# A helical minibinder against a LytTr domain

The starting design is a 69-residue minibinder whose two helices lie against strands and loops of its target, a LytTr DNA-binding domain-containing protein from Eubacteriales.

Target sequence: MKVYITENNAVTETTVEITCVEASPEVKRLEHYIMEFDSRLKGKNDGETMYVNARDVLYFESVDNRTFMYTKDNVLEAERKLYELEDTLNKKDFFRCSKSVIVNVNAIKALKPEITRNILATLETGEVVTISRRYVKAFKELIGGEA

Starting design: SELERRARELEDRMRALPDEWKRILREYRASGDYSEEAQAALRAARIAVSKAQMRTKRAYRAVRRLLNQ

Modelled complex:
Amino acid sequence: MKVYITENNAVTETTVEITCVEASPEVKRLEHYIMEFDSRLKGKNDGETMYVNARDVLYFESVDNRTFMYTKDNVLEAERKLYELEDTLNKKDFFRCSKSVIVNVNAIKALKPEITRNILATLETGEVVTISRRYVKAFKELIGGEA
Amino acid sequence: SELERRARELEDRMRALPDEWKRILREYRASGDYSEEAQAALRAARIAVSKAQMRTKRAYRAVRRLLNQ
């Protein structure tokens, strides 16, 4: 794949054009990542406002009616509630895995079933989130479509 | 100078905090305890480290502004 950048001072916005033989699943995944490039989420850490790209969030957690965004480098308090995030985030990439957690499926490195019928999801950082058993069927349907 | 010393101390702190988090996470993984209580404790520690990082970064920026006057 080759990428070219052409500067044109007459344009009013940056555009991306994908030229390909066929709009394969691979090309459609590339289109998706490009569209998410501008997906920024506003949050705060110790009173300071920061923005992160949604794809860099490993998981969201609701604790005491406050929503936290966990990235590799930061934890930010989000302005939106978990249900609002669930409504706006890409459902192929973000899955509500319990009453209190939305996980980035692309951040999951390993899955371990428990005797409680939950699934422990180990993230790329080594952090662990639980996929509660009520959500396991829907989770398997989501990742099974990619297997 | 005093301000230059403070700046170096804050830089050292900024370097140490990611390593402190990595150590906490390694100990958590080594424990094998992934109970709900253990997960909550790790997340509380993650939040605390993240706040410390932000406070240290803010203090560093303030010292840098004074050095640039």
């Amino acid at each position: 794949m080759k990428v070219y950048i052409t500067e044109n001072n007459a344009v009013t916005e940056t555009t991306v054009e994908i030229t390909c033989v066929e709009a394969s699943p691979e090309v459609k995944r590339l289109e998706h990542y490009i569209m998410e490039f501008d997906s920024r989420l506003k949050g705060k850490n110790d009173g300071e406002t920061m923005y992160v790209n949604a794809r860099d969030v490993l998981y969201f957690e609701s604790v005491d009616n406050r929503t936290f965004m966990y990235t590799k480098d930061n934890v930010l308090e989000a302005e939106r509630k978990l249900y609002e995030l669930e409504d706006t985030l890409n459902k192929k990439d973000f899955f509500r895995c319990s009453k209190s957690v939305i996980v980035n499926v692309n951040a999951i490195k390993a899955l371990k079933p428990e005797i409680t019928r939950n699934i422990l999801a180990t993230l790329e950082t080594g952090e662990v989130v639980t996929i509660s058993r009520r959500y396991v069927k829907a989770f398997k349907e989501l990742i099974g479509g990619e297997a | 100078s005093e301000l230059e010393r403070r700046a170096r101390e804050l830089e050292d702190r900024m370097r140490a905090l990611p390593d402190e988090w990595k150590r906490i996470l390694r100990e958590y993984r080594a424990s094998g305890d992934y109970s709900e209580e253990a997960q909550a404790a790790l997340r509380a520690a993650r939040i605390a480290v993240s706040k410390a990082q932000m406070r240290t970064k803010r203090a560093y920026r303030a010292v840098r502004r004074l050095l640039n006057q």

Helix 2 supplies most of the interface. It runs from the target's Thr130, across a patch formed by Glu61, Phe68, Tyr70 and Val75, to an acidic edge at Asp46 and Glu48. Helix 1 and the connecting loop rest around the target's Leu120 and Gly126 to Val128. All structures and binding effects here are computed rather than measured, and they may be mistaken.

Each step alters the working design, meaning the best one so far.

## The binding face of helix 2

Step 1 is M54L. The binder's Met54 lies against the target's Asn45, Asp46 and Glu48. Under M54L, predicted affinity goes down sharply, and the starting design stays. The variant has no reliable placement on the target. Leucine branches where methionine is slender and flexible, so it may fit this edge poorly.

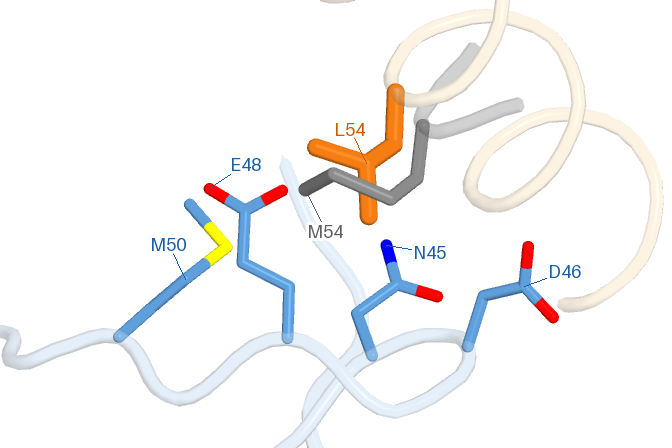
M54L beside the target's Asn45, Asp46, Glu48 and Met50, with the old side chain gray, the new one orange and target residues blue. Here and below, any dashes link polar atoms that lie close in one sampled model; the text follows the consensus of the predictions, so the two can differ.

Step 2 is R46H. The binder's Arg46 rests on the target's Tyr70 and Val75 and hydrogen-bonds to the backbone of Lys72 and Asp73. R46H renders the binder far less potent in predicted binding and is dropped. Its docking is uncertain, but histidine is probably too short to reach that loop backbone.

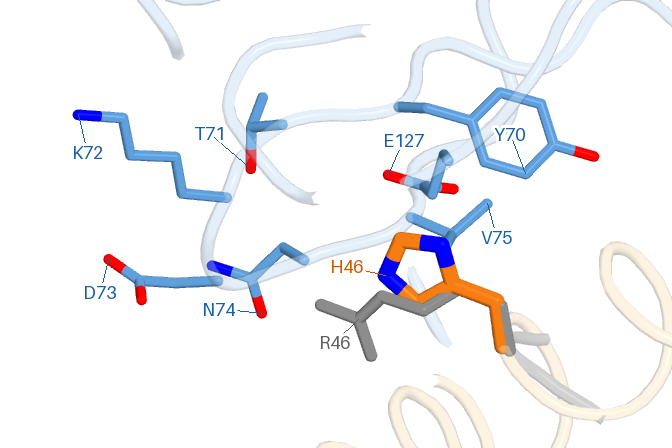
R46H overlaid on the earlier pose, near the target's Tyr70, Lys72, Asp73 and Val75.

Step 3 is R43H. The binder's Arg43 touches the target's Tyr59 and Tyr70, forms a salt bridge with Glu61 and hydrogen-bonds to the Val128 backbone. Following R43H, the binder is expected to bind much less tightly, so arginine stays. No dependable arrangement emerges. A short, mostly neutral histidine is unlikely to replace either the charge or the reach.

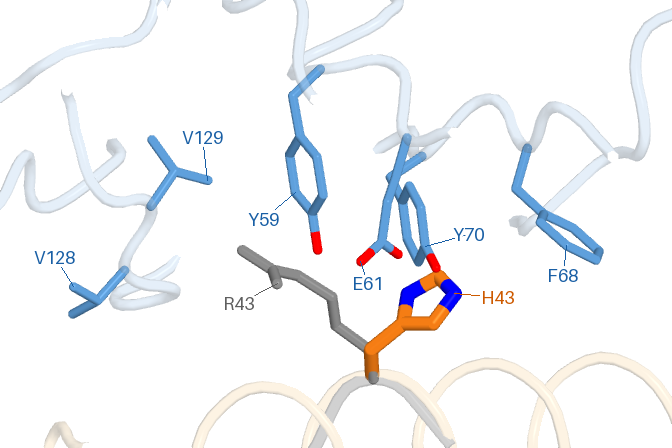
R43H overlaid on the earlier pose, near the target's Tyr59, Glu61, Tyr70 and Val128.

Step 4 is R58K. The binder's Arg58 forms a salt bridge with the target's Asp46 and hydrogen-bonds to its backbone. The modelled interaction between the target and the R58K variant benefits, and this becomes the working design. Lys58 keeps both links and also lies against the target's Glu48. Its smaller charged tip may settle more easily between these acids.

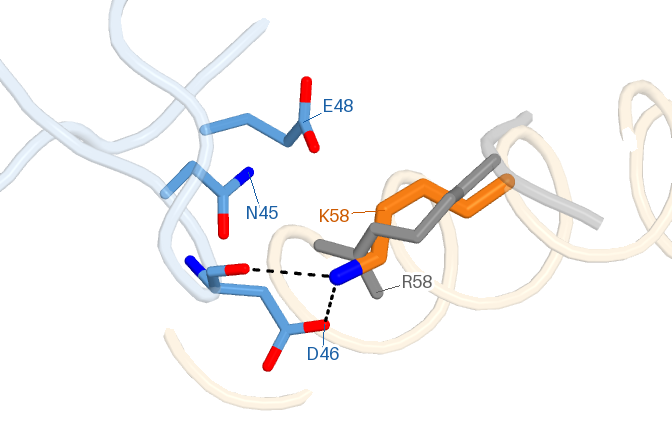
R58K beside the target's Asn45, Asp46 and Glu48.

## Around the target's Gly126 to Thr130 strand

Step 5 is Y34K/E36S. Tyr34, in the binder's loop, covers the target's Leu120 and Val128, while the binder's Glu36 has no lasting contact. The binder with Y34K/E36S is predicted to underperform the working design by a wide margin, and neither change is kept. Its position is unresolved. Losing an aromatic cover for hydrophobic residues is a plausible cause, though the two changes cannot be separated.

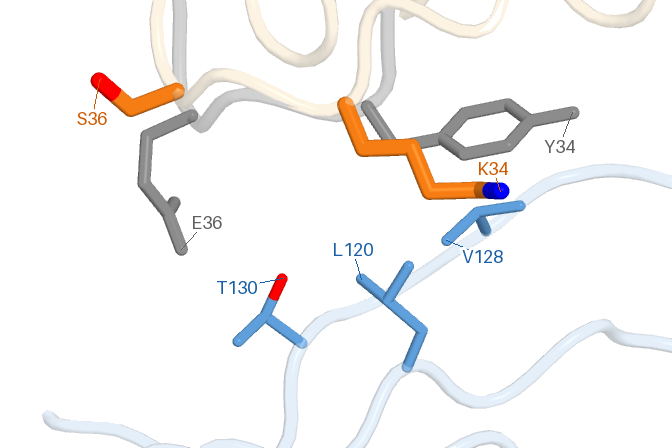
Y34K/E36S overlaid on the earlier pose, near the target's Leu120, Val128 and Thr130.

Step 6 is E36Y, changing that unengaged glutamate alone. Under E36Y, computed affinity holds about steady, and the working design keeps Glu36. The tyrosine touches the target's Thr130 and hydrogen-bonds to Ser132. Such contacts at the rim may only repay the cost of displacing water and immobilizing a side chain.

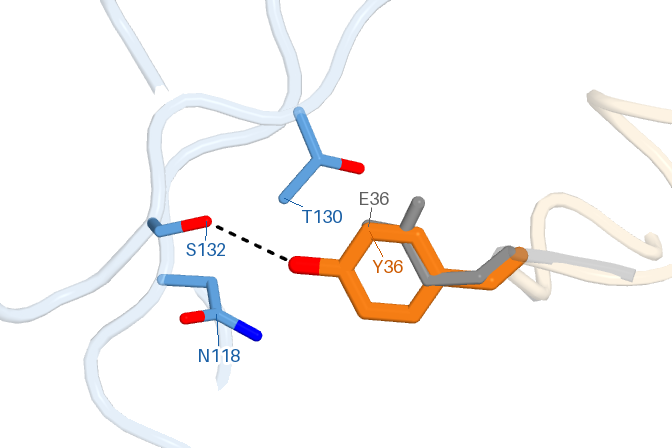
E36Y beside the target's Asn118, Thr130 and Ser132.

Step 7 is L25F, in helix 1, where the working design's Leu25 leans on the target's Glu127. L25F is predicted to render the binder much less potent at binding and is set aside. Phe25 touches the target's Gly126 and Glu127, but other contacts vanish: binder Trp21 with target Glu127, binder Arg43 with the target's Val128 backbone, and binder Ile47 with target Val75. The larger ring seems to shift the binder out of its seat.

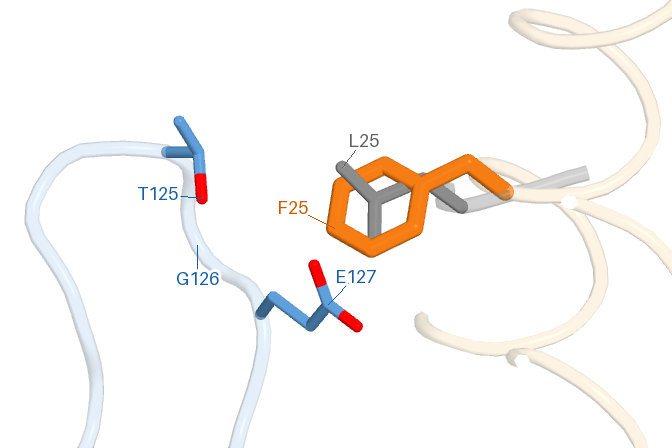
L25F beside the target's Thr125, Gly126 and Glu127.

## Polar contacts on either side of the central patch

Step 8 is S50N. The binder's Ser50 hydrogen-bonds to the target's Asn45 and to the backbone of Val75, against which it also sits. Following S50N, the binder is expected to bind far less tightly, so serine remains. The variant cannot be placed with confidence. Asparagine can form hydrogen bonds too, but is probably too large for so close an approach.

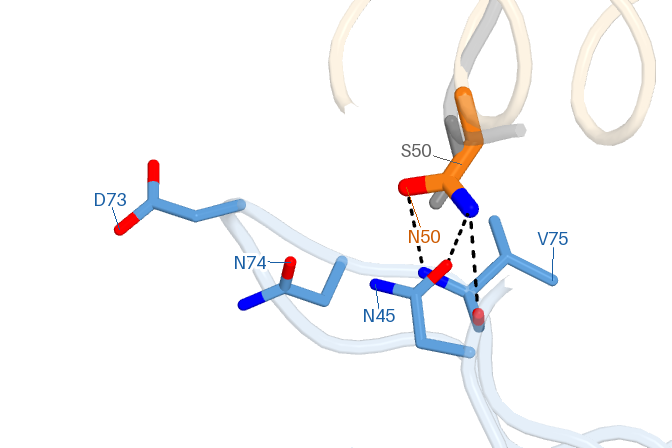
S50N among the target's Asn45, Asp73, Asn74 and Val75.

Step 9 is M54T, replacing the methionine that spans the target's Asn45, Asp46 and Glu48. The predicted interaction between the target and the M54T variant suffers, and Met54 stays. Threonine touches the same residues and adds a hydrogen bond to Asn45, so the contacts alone do not explain the loss. Like leucine, it is branched and shorter than methionine, and may cover the surface less well.

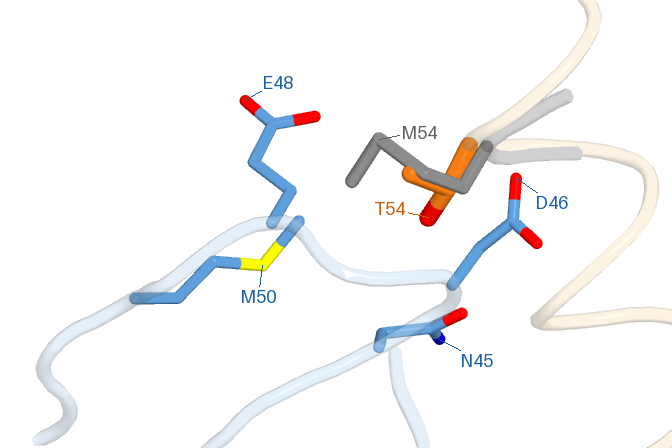
M54T beside the target's Asn45, Asp46, Glu48 and Met50.

Step 10 is Q39H/K58N. The binder's Gln39 touches the target's Val128 and hydrogen-bonds to Thr130, while its Lys58 engages the target's Asp46 and Glu48. The binder with Q39H/K58N falls far short of the working design in predicted binding and is discarded. No trustworthy complex results. Asparagine cannot form the salt bridge and histidine may miss Thr130, so either change could be responsible.

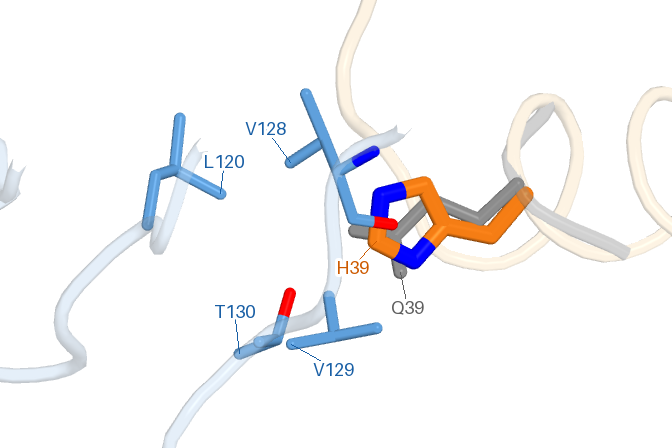
Q39H overlaid on the earlier pose, near the target's Leu120, Val128, Val129 and Thr130.

Step 11 is M54L, now with Lys58 one helical turn away. The binder's Met54 still contacts the target's Asn45, Asp46 and Glu48. Under M54L, predicted affinity again drops steeply, and methionine is retained. The binding geometry is again uncertain, suggesting that leucine fits poorly whichever basic residue is its neighbor.

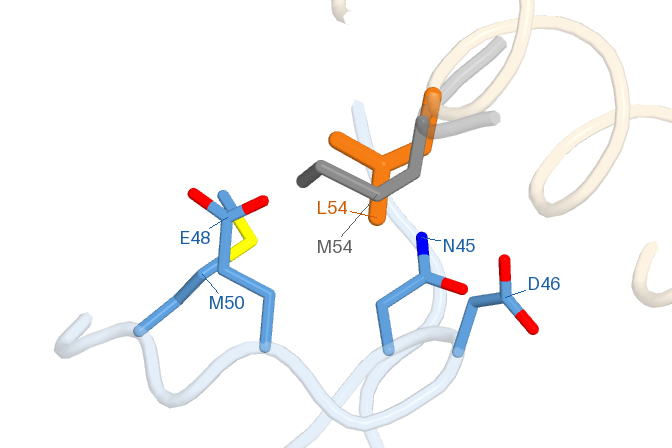
M54L with the target's Asn45, Asp46, Glu48 and Met50.

Step 12 is Q39R, changing only the glutamine that meets the target's Val128 and Thr130. In the prediction, R at this position renders the binder far less potent at binding, and it is not kept. No clear docking emerges. Arginine may overshoot Thr130, and it adds positive charge one turn from the binder's own Arg43.

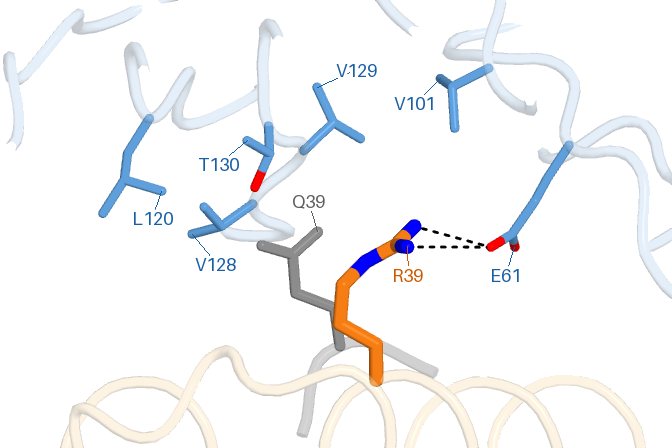
Q39R near the target's Glu61, Leu120, Val128 and Thr130.

Step 13 is Q39G/K58H, altering the binder's links to the target's Val128 and Thr130 at one end and Asp46 and Glu48 at the other. Following Q39G/K58H, binding is expected to be much weaker, and the working design stands. The variant's placement is unreliable. Glycine removes a side chain and tends to loosen helices, while histidine gives up most of the charge, but their shares of the loss are unknown.

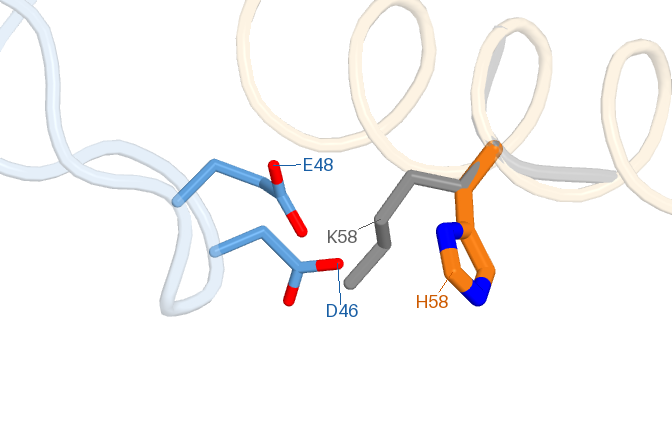
K58H overlaid on the earlier pose, near the target's Asp46 and Glu48.

## Helix 1, the aromatic patch and the periphery

Step 14 is R29M. In the working design, Arg29 of helix 1 rests against the target's Gly126. The computed interaction between the target and the R29M variant suffers greatly, and the change is dropped. The variant finds no convincing position. Glycine mainly presents backbone, which may favor a polar partner, although the modest original contact hardly explains so large a loss.

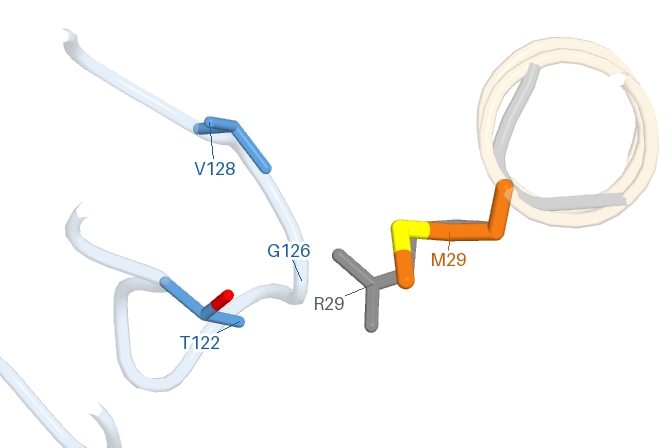
R29M overlaid on the earlier pose, near the target's Thr122, Gly126 and Val128.

Step 15 is I47W/R55N. The binder's Ile47 sits on the target's Phe68, Tyr70 and Val75, and its Arg55 forms a salt bridge with the target's Asp46. The binder with I47W/R55N is predicted to underperform the working design severely, so both are left behind. How it would dock is unclear. Tryptophan may crowd the patch and asparagine removes a charge, and either or both could matter.

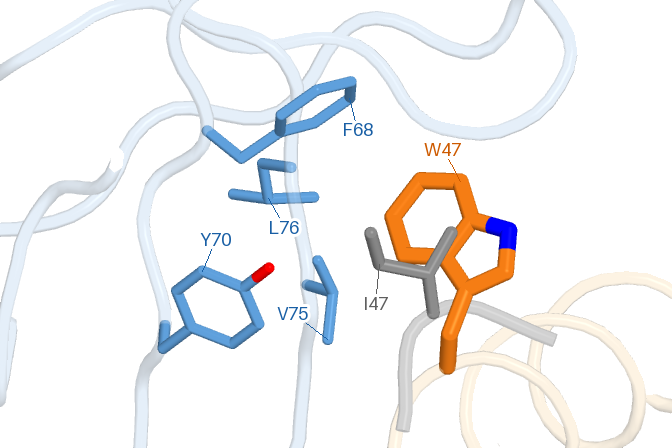
I47W beside the target's Phe68, Tyr70, Val75 and Leu76.

Step 16 is L42V, at a helix 2 position with no persistent target contact. Under L42V, predicted affinity goes up, and Val42 joins Lys58 in the working design. Valine makes no lasting contact either, so the interface offers no direct explanation. It might adjust how the binder's helices fit together.

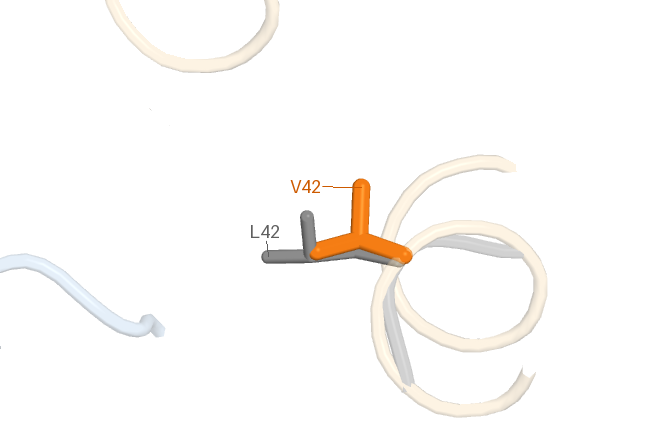
L42V, with no target residue close enough to be drawn.

Step 17 is R29H/I47R. The binder's Arg29 touches the target's Gly126, and its Ile47 covers the target's Phe68, Tyr70 and Val75. R29H/I47R renders the binder more potent in predicted binding, and both changes are carried forward.

His29 hydrogen-bonds to the target's Gly126 backbone, something methionine's side chain cannot donate. Arg47 lies on the target's Phe68 and Tyr70, hydrogen-bonds to Tyr70 and forms a salt bridge with Glu61. The binder's Ser50 gains a hydrogen bond to the target's Asn74, while its Leu25 and Arg46 lose contact with the target's Glu127 and Asp73 backbone, respectively. Arginine plausibly suits aromatic rings bordered by an acid, but neither change can be credited alone.

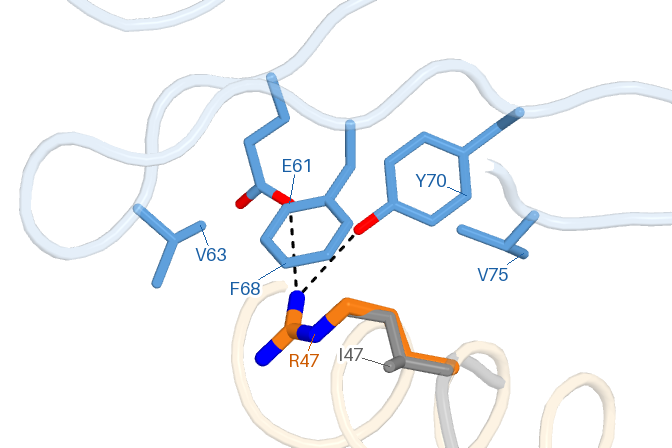
I47R among the target's Glu61, Val63, Phe68, Tyr70 and Val75.

Step 18 is R61Y. The binder's Arg61, initially paired with the target's Glu48, only grazes it in the working design. Following R61Y, the binder is expected to bind about as tightly as before, and Arg61 stays. Tyr61 has no consistent target contact, while the binder's Lys58 gains a salt bridge with Glu48. Position 61 appears to contribute little here.

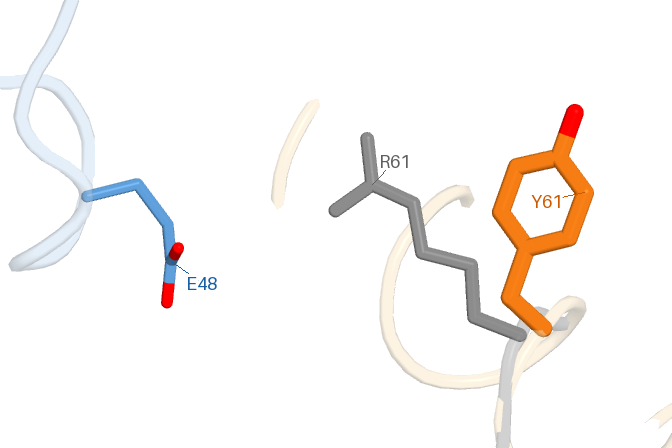
R61Y near the target's Glu48.

## The interface as a whole

The best design carries R29H/L42V/I47R/R58K and is predicted to bind far better than the starting design, in a confidently modelled complex.

Final design: SELERRARELEDRMRALPDEWKRILREYHASGDYSEEAQAAVRAARRAVSKAQMRTKKAYRAVRRLLNQ

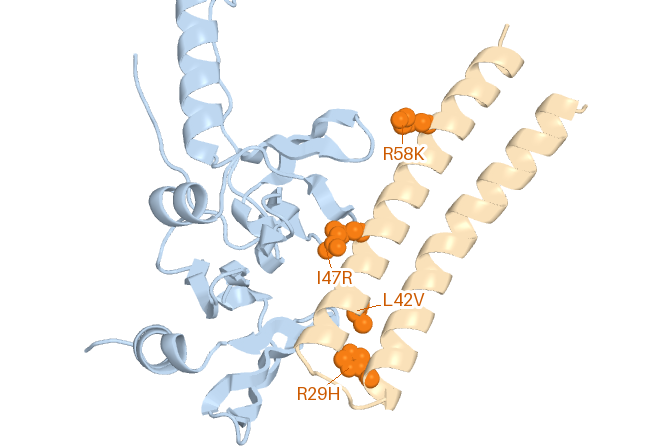
The whole final complex, with the target pale blue, the binder pale orange and side chains that differ from the start as orange spheres.

The predictions favor long, positively charged side chains along helix 2. The binder's Arg43, Arg46 and Arg47 lie across the target's aromatic patch and reach Glu61 or nearby backbone. At the acidic edge, the binder's Arg55 and Lys58 pair with the target's Asp46, with lysine preferred to arginine at 58. Between these groups, the binder does best with a small hydrogen-bonding serine at 50 and a flexible, unbranched methionine at 54.

Along the target's Gly126 to Thr130 strand, the favored binder offers glutamine at 39, a hydrogen-bond donor at 29, a moderately sized leucine at 25 and probably an aromatic ring at 34. Away from the interface, valine is preferred to leucine at 42.

The predictions argue against histidine at binder positions 43 and 46, added bulk at 25 and 50, branching at 54, arginine at 39 and methionine at 29. They also show that an extra hydrogen bond, as at 36 or 54, need not improve binding.